# Reading a Minibinder Interface Through Its Mutants: The MPN Domain-Containing Protein

Target, the MPN domain-containing protein from *Coprobacillus cateniformis* (possibly one domain of it): MKKRCIMNQVYKEDAKKYGPKMINEVDDVKDVFLKKLKMNEEHKEVMMLFALDTRNRIIEVFEVFGGESDIKIVTPRKMFKSLVLCNAYRFICVHNHLNGDTCPSAEDKQLAKELQKYGEMLQIELLDFCIVGDNNILSFQNKSLL

Starting binder, a minibinder of 64 residues: MSEEDRLILEAEEILAELMAFLEEAERYGEPDFEGPEFRAIQARIRRLKRQLRARLRRQRRRRQ

Here is the predicted structure of the unmutated complex.
Amino acid sequence: MKKRCIMNQVYKEDAKKYGPKMINEVDDVKDVFLKKLKMNEEHKEVMMLFALDTRNRIIEVFEVFGGESDIKIVTPRKMFKSLVLCNAYRFICVHNHLNGDTCPSAEDKQLAKELQKYGEMLQIELLDFCIVGDNNILSFQNKSLL
Amino acid sequence: MSEEDRLILEAEEILAELMAFLEEAERYGEPDFEGPEFRAIQARIRRLKRQLRARLRRQRRRRQ
């Protein structure tokens, strides 16, 4: 069996694979993220974009980062290319910390600011930036970090 | 060239123009978000989004 590929690029995924799910609260983000990790059997740090429509239903899930390299490659250009092409209205960026804490790194905070800025310019709002830990999730929106 | 390929290429061009605009503006001060260059980029984005929405609605009707 071939090793499962960890993506180095953002790719569109069919919303049918994960079912239409409306995001009403932060725990919905955690549930979708963890379900996706289980389905892909991934045990590494992963970052996802949840592309949303006007009613906050997930229309696409993109895995932004990962692969055979230990180097994290996260580029707003690749993220927004995917979001534009699926005509997302809003999006959520979510990733995990393997050590189980949810404390944002400086890199997390900087990326969230960049995504918010690009989202405003492209009219694809960053609804939230989330970090998933062992048994919890941190929402930048709820912590006023956006 | 297909419609999908043209839309993908236009998205790439718009994003490249936006990123070049921001990179140059950061070098020389604050971006001019009220200027004609940024407004042209925004107009291209709006047109692209309208084309993508129409295409996606046609695809959804045919499949569902």

Structures and binding changes alike were computed, with binding judged by how favorably a structure prediction model rated the interface, and nothing was measured in the lab.

## E12Q and R60N

The first mutant changed two binder residues of the starting design, which served as the reference. E12, in helix 1, packed against the target's K81 and formed a salt bridge with it. R60, in helix 2, had no steady contact with the target. E12Q removed a negative charge, and R60N removed a positive one.

The mutant was a poorer predicted binder, so the reference stayed as it was. The model did not settle on a trustworthy placement, so the new contacts of Q12 and N60 are unknown. A likely reason is that neutral glutamine cannot form a salt bridge with K81, though the two mutations were not separated.

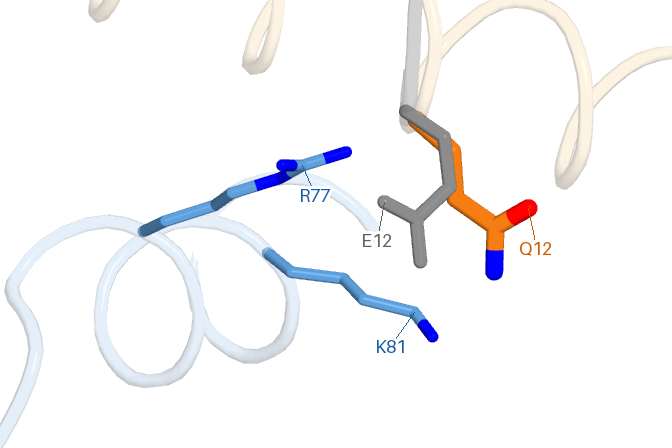
Close-up of E12Q, with the old side chain gray, the new one orange, and the target's R77 and K81 blue. In every panel, a dashed line is a polar contact in that particular model; the text follows the consensus of the predictions, so the two can differ.

## E12L, L15Y, L22F and Q42F

Here four binder positions changed together. E12 again began with its salt bridge to K81. L15, also in helix 1, packed on the target's F80, K81 and L122, while L22, further along that helix, packed on Y118 and M121. Q42, in helix 2, only grazed M121. All four replacements were hydrophobic or aromatic.

This mutant, too, was a poorer predicted binder, and the reference was kept. No reliable pose emerged, so nothing can be said about what the new side chains touched. Leucine at position 12 cannot pair with the charge of K81, which probably hurt, but the share of each mutation is unknown.

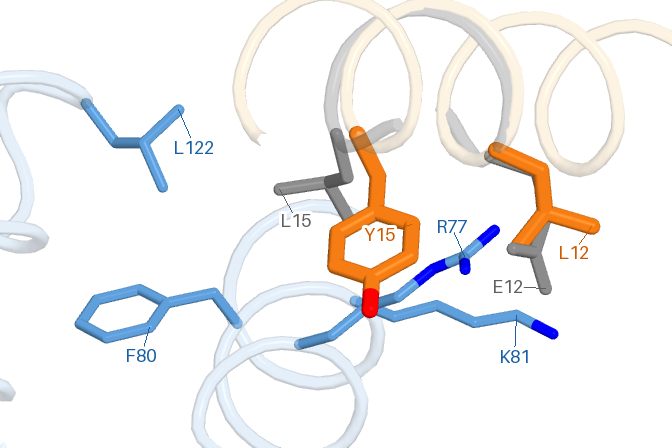
Close-up of L15Y and E12L, the mutant laid onto the earlier design's pose, with the target's R77, F80, K81 and L122.

## F21Y and F38L

This mutant changed two phenylalanines of the binder. F21, in helix 1, had no steady contact with the target. F38, in helix 2, packed on the target's M121.

The pair was predicted to be beneficial, and both mutations were carried forward into a new reference. L38 still packed on M121, and Y21 still had no steady contact. The contacts therefore do not explain the gain. They show only that leucine, which is hydrophobic but not aromatic, can fill the role of phenylalanine beside M121.

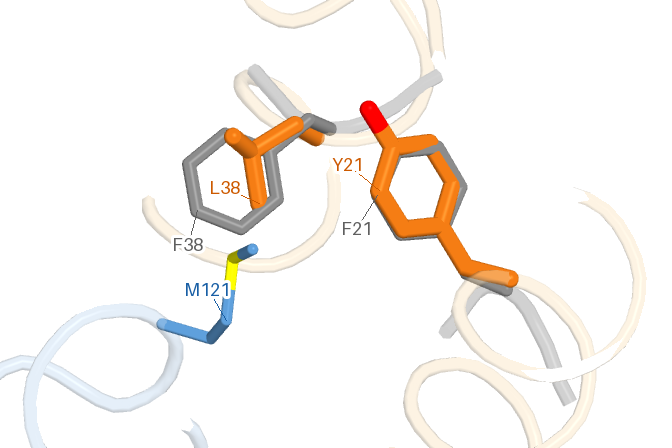
Close-up of F38L and F21Y, the old binder laid onto the new pose, with the target's M121.

## L15Y and L52F

Two leucines of the binder became aromatic. L15 packed on F80, K81 and L122 of the target, and L52, in helix 2, packed on the target's L85.

The mutant was a far poorer predicted binder, and the reference did not change. The model gave no dependable placement for either new side chain. Both aromatic residues are bulkier than leucine, so poor fit is a reasonable inference, but the result cannot be assigned to one position.

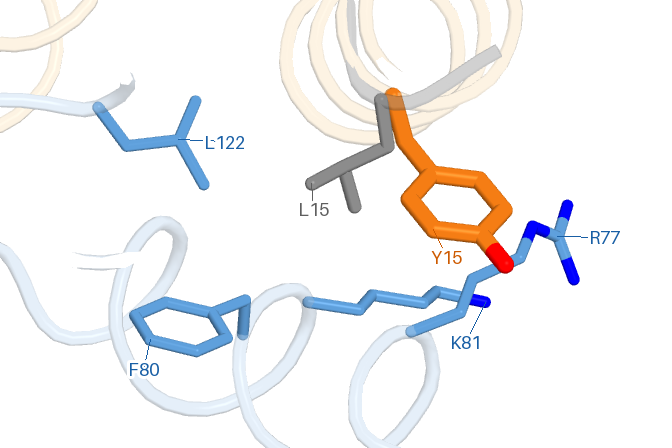
Close-up of L15Y, the mutant laid onto the earlier design's pose, with the target's R77, F80, K81 and L122.

## L22K

A single mutation was tested here. In the reference, the binder's L22 packed on K117 and Y118 of the target. L22K exchanged a hydrophobic side chain for a longer one with a positive charge.

L22K was predicted to be beneficial and became part of the reference. K22 kept the contacts with K117 and Y118 and added M121, while the binder's M19 newly packed on P76. Lysine's greater length may help it reach more of the surface. That is only a partial explanation, because K117 is also positively charged.

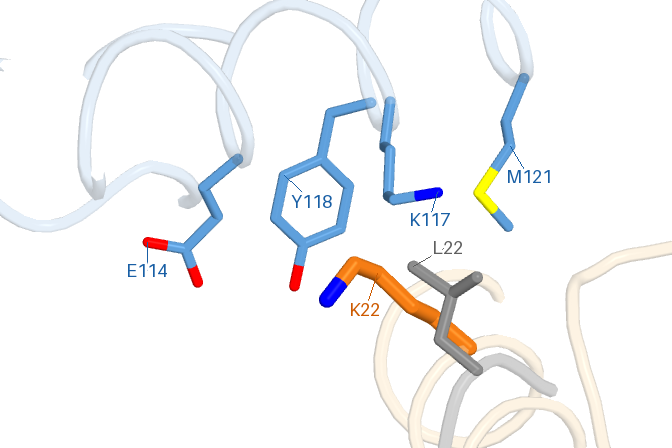
Close-up of L22K, with the target's E114, K117, Y118 and M121.

## E4R

E4 lies near the start of the binder's helix 1 and had no steady contact with the target. E4R reversed its charge.

The mutation was predicted to be neutral, and E4 was retained. The binder's R4 made no steady contact either, which fits the lack of any clear effect.

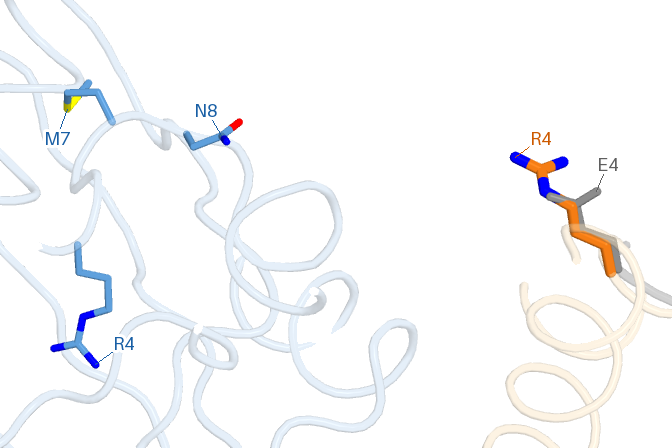
Close-up of E4R, with the target's R4, M7 and N8.

## D32V and I45L

One of these mutations fell in the binder's loop and the other in helix 2. D32 had no steady contact with the target, whereas I45 packed on the target's V84 and L122. D32V replaced a charged residue with a hydrophobic one, and I45L exchanged one hydrophobic residue for another.

Together they made a better predicted binder, and both entered the reference. L45 kept the contacts with V84 and L122, and V32 gained none that were steady. The new interactions appeared elsewhere: the binder's K22 formed a salt bridge with E114, and its E26 formed one with K117. These pairs of opposite charge may account for the gain, but the mutant does not show which mutation favored them.

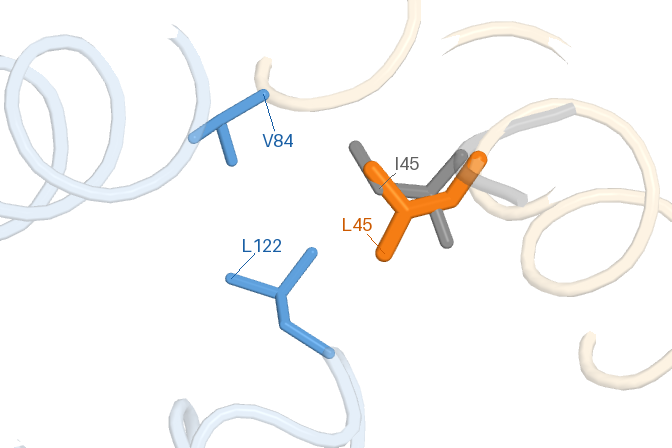
Close-up of I45L, with the target's V84 and L122.

## E26Q

E26, in helix 1 of the binder, had mixed surroundings. It formed a salt bridge with the target's K117 but also sat close to E114, which carries the same negative charge. E26Q removed the charge, and with it both the attraction and the repulsion.

The mutant was a poorer predicted binder, so E26 stayed. Q26 made only slight contact with K117, although the binder's F33 newly packed on that lysine. The likely reading is that losing the attraction to K117 cost more than easing the repulsion from E114 returned.

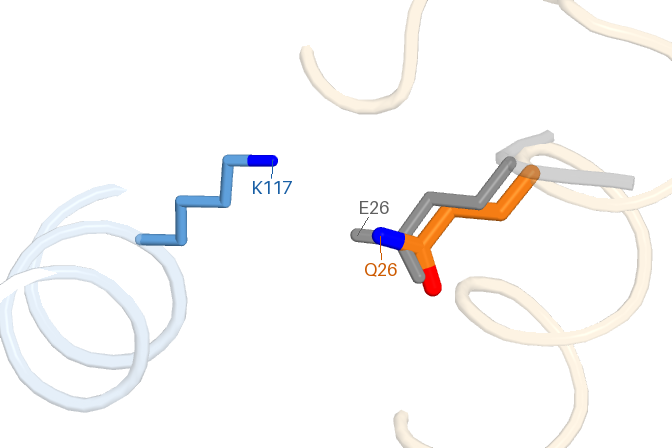
Close-up of E26Q, with the target's K117.

## L15R and Y21F

L15 still packed on F80, K81 and L122 of the target. Y21, carried in the reference since F21Y, now packed on M121. This mutant put a positive charge at position 15 and returned position 21 to phenylalanine.

It was a far poorer predicted binder, and neither mutation was kept. The computed pose was too uncertain to reveal new contacts. Arginine's charge is a poor match for the hydrophobic F80 and L122 and would be repelled by K81, so L15R is a plausible cause, but Y21F was not tested apart from it.

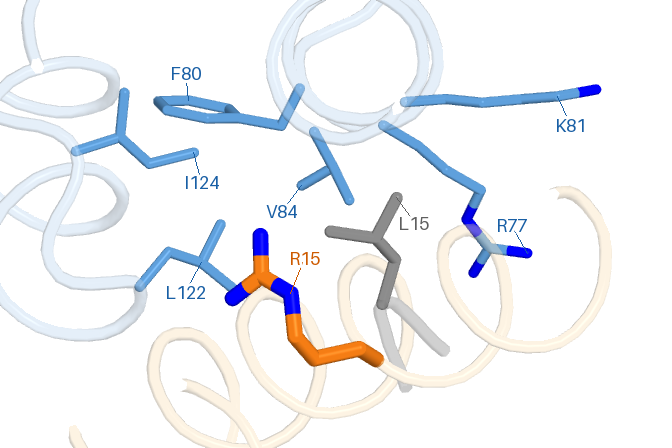
Close-up of L15R, the mutant laid onto the earlier design's pose, with the target's R77, F80, K81, V84, L122 and I124.

## M19Q

The binder's M19, in helix 1, packed on P76, R77 and Y118 of the target. M19Q replaced a hydrophobic side chain with a polar one.

On its own, the mutation was predicted to be neutral, and the reference kept M19. Q19 gave up the packing but formed a hydrogen bond with R77. Elsewhere, V32 packed on M121, and F33 packed on K117 and E120. The polar contact and these additions may have offset the lost packing.

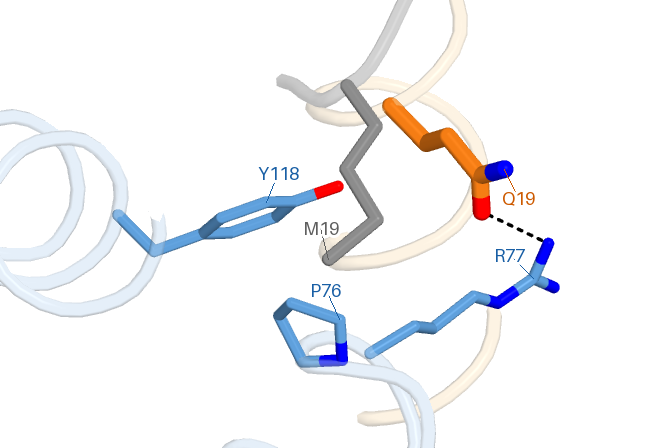
Close-up of M19Q, with the target's P76, R77 and Y118.

## K22L and Q42T

K22 formed a salt bridge with the target's E114 and packed on K117, Y118 and M121. Q42, in helix 2, made a hydrogen bond to the backbone of M121. K22L restored the starting residue, and Q42T shortened a polar side chain.

The mutant was a far poorer predicted binder, and both reference residues stayed. L22 still packed on Y118 and M121 but lost K117 and the salt bridge, while T42 had only marginal contact with M121. Packing by L18, M19 and Y21 was also reduced. Loss of the charge pair probably contributed, as may the weaker contact at position 42.

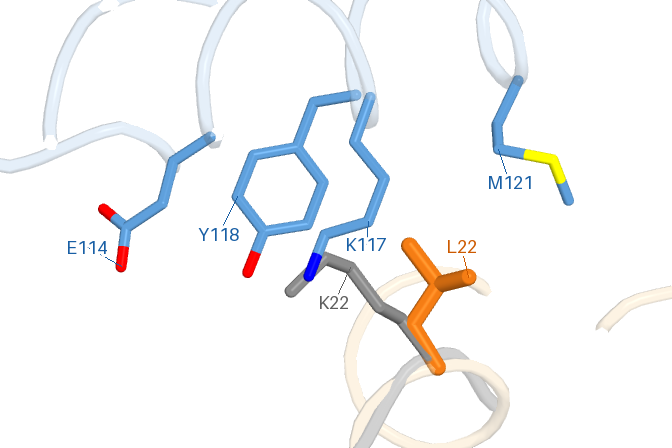
Close-up of K22L, with the target's E114, K117, Y118 and M121.

## L15F and A16Q

L15 packed on F80, K81 and L122 of the target, and its neighbor A16 lightly touched R77. L15F introduced a larger aromatic side chain, and A16Q a larger polar one.

This mutant was a far poorer predicted binder, and the reference was unchanged. Yet F15 packed on R77, F80, K81, V84 and L122, more of the target than leucine had reached, and Q16 touched R77 as lightly as before. The binder's V32 and F33 also gained contacts, while E12 lost its packing on K81, L18 its packing on Y118, and M19 its packing on P76. Those losses may matter, but the contacts do not fully explain so large a drop.

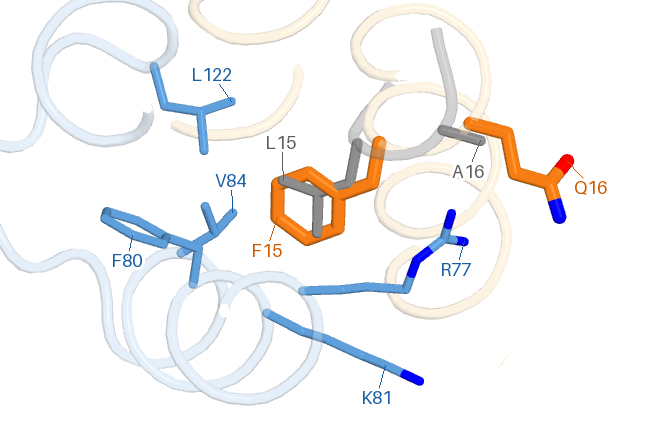
Close-up of L15F and A16Q, with the target's R77, F80, K81, V84 and L122.

## M19Q, Q42R, R55F and L56H

M19Q returned here with three mutations in helix 2. M19 packed on P76, R77 and Y118, and Q42 made its hydrogen bond to the backbone of M121. R55 had no steady contact with the target, and L56 only brushed N87.

The combination was a better predicted binder, and all four mutations joined the reference. Q19 now formed a hydrogen bond with Y118. R42 formed hydrogen bonds to the backbone of E120 and M121 and packed on Q123, while H56 formed one to the backbone of L85. F55 remained without steady contact. F33 gained packing on E120, but L15 lost L122 and K49 lost I124. The added polar contacts may explain the gain. M19Q had been neutral alone, and the other three were not isolated.

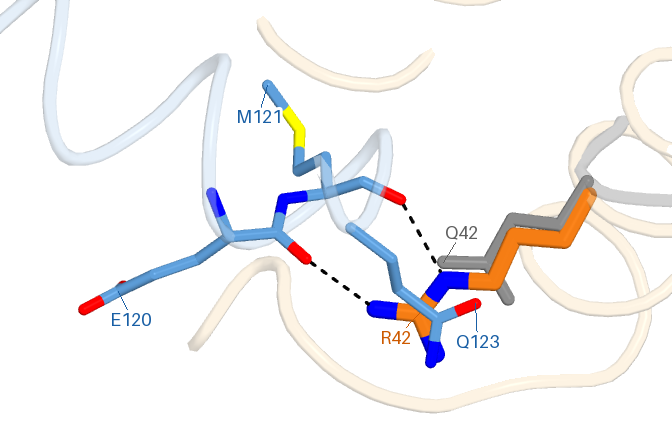
Close-up of Q42R, the old binder laid onto the new pose, with the target's E120, M121 and Q123.

## L7V and E12P

Both mutations lay in helix 1 of the binder. L7 made slight contact with the target's L85, and E12 kept its packing and salt bridge with K81. L7V shortened a hydrophobic side chain, and E12P introduced proline.

The mutant was a far poorer predicted binder, and the reference held. No credible pose was available to show new contacts. Proline is uncharged and tends to disrupt helices, so E12P is the more likely cause, though this remains an inference.

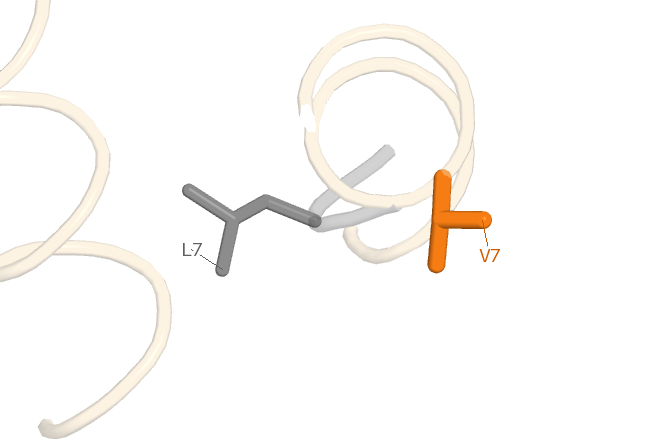
Close-up of L7V, the mutant laid onto the earlier design's pose, with no target residue close enough to be drawn.

## E4R and D5E

E4R was tried again in the newer reference, now beside D5E. The binder's E4 came only marginally near the target's R4, and D5 had no steady contact. D5E kept the negative charge on a longer side chain.

The pair was predicted to be neutral and was not adopted. Neither the binder's R4 nor its E5 made steady contact with the target, in keeping with the small effect.

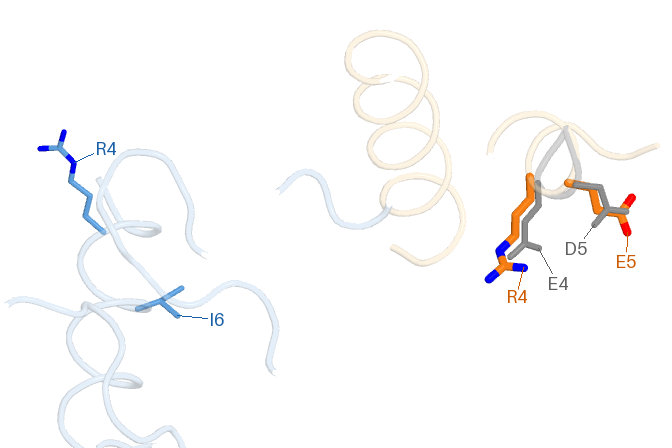
Close-up of E4R and D5E, with the target's R4 and I6.

## A11P, L15S, Q19H and L52K

Four contacting residues of the binder changed at once. A11 packed on the target's L85, L15 on F80 and K81, and L52 on V84 and L85. Q19 formed a hydrogen bond with Y118.

The mutant was a far poorer predicted binder, and none of the four was kept. The model could not place the interface with confidence. Proline in a helix, together with polar or charged residues in place of two leucines, offers a likely explanation, but the effects cannot be divided.

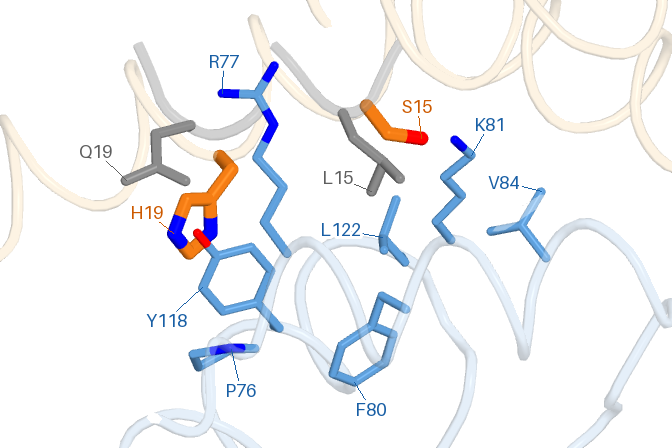
Close-up of L15S and Q19H, the mutant laid onto the earlier design's pose, with the target's P76, R77, F80, K81, V84, Y118 and L122.

## E12A and L18T

E12 still held its salt bridge with K81, and L18, also in helix 1, packed on Y118, M121 and L122 of the target. E12A removed the charge and most of the side chain. L18T put a smaller, more polar residue in place of leucine.

This was a far poorer predicted binder, and the reference stayed the same. Again, no pose was firm enough to read. The mutant probably lost both a charge pair and hydrophobic packing, in unknown proportions.

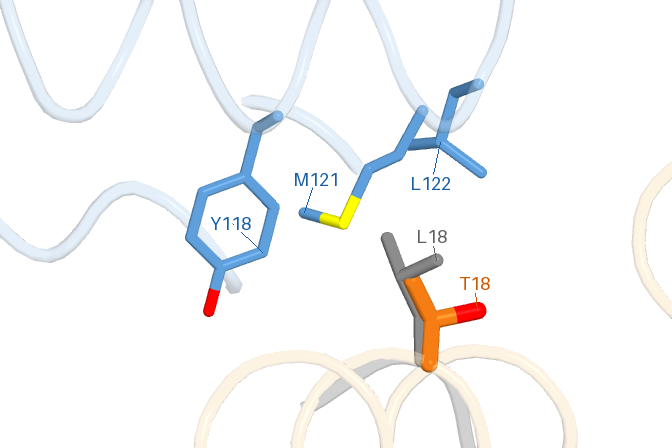
Close-up of L18T, the mutant laid onto the earlier design's pose, with the target's Y118, M121 and L122.

## E4A and H56Y

E4 had marginal contact with the target's R4, and H56 formed a hydrogen bond to the backbone of L85. E4A shortened one side chain, and H56Y made the other larger while keeping it aromatic and polar.

The mutant was predicted to be neutral, and the reference kept E4 and H56. Y56 retained the hydrogen bond to L85 and packed on M7, V10 and Y11, while A4 packed on M7. L52 exchanged V84 for N87, and Q59 and R63 gained contacts with Y11. Why so many additions brought no predicted gain is not clear from the contacts.

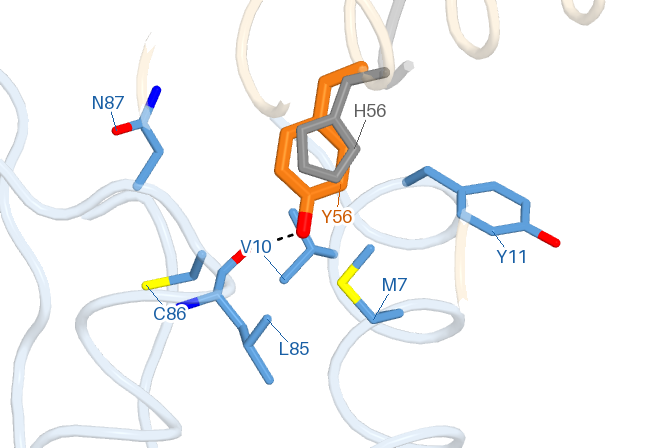
Close-up of H56Y, with the target's M7, V10, Y11, L85, C86 and N87.

## The best design

The best predicted binder was the mutant that added M19Q, Q42R, R55F and L56H to the earlier F21Y, F38L, L22K, D32V and I45L. Its predicted improvement over the starting design was large, and its computed interface was confident.

Best design: MSEEDRLILEAEEILAELQAYKEEAERYGEPVFEGPELRAIRARLRRLKRQLRAFHRRQRRRRQ

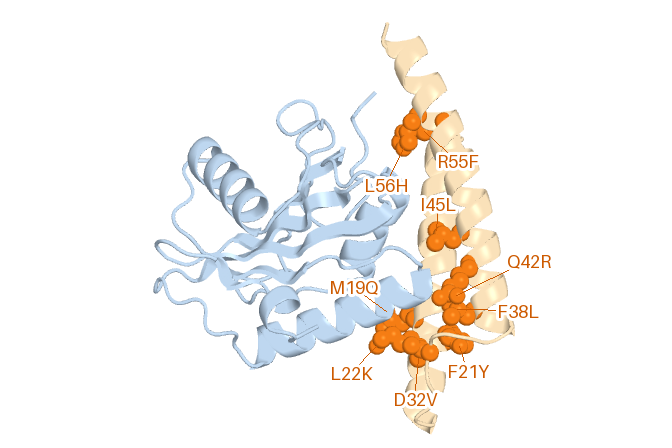
The whole final complex, with the target pale blue, the binder pale orange, and the side chains that differ from the start shown as orange spheres.

## What this target wants from a binder

The predictions favor a hydrophobic core along helix 1, with support from helix 2. A11, L15, L18, L38, L45 and L52 of the binder face a surface that includes the target's F80, V84, L85, M121 and L122. Leucine at position 15 looks especially hard to replace: mutants carrying tyrosine, arginine, phenylalanine or serine there all fared worse, though always alongside other mutations. Size alone is no guide, since phenylalanine made more contacts in a much poorer predicted binder.

Charge matters around that core. Position 12 appears to need a negative side chain for K81, as every mutant with glutamine, leucine, proline or alanine there did worse, again never in isolation. The evidence is cleaner for glutamate at position 26, which pairs with K117, and for lysine at position 22, which was favored over leucine on its own and later paired with E114.

Polar side chains can help where they reach the target's backbone, as R42 and H56 do, though their separate contributions are unknown. Position 19 accepts methionine or glutamine, and position 4 tolerates change.

The predictions advise against putting polar or charged groups into the leucine core, placing proline within helix 1, or removing the charges that pair with K81, E114 and K117.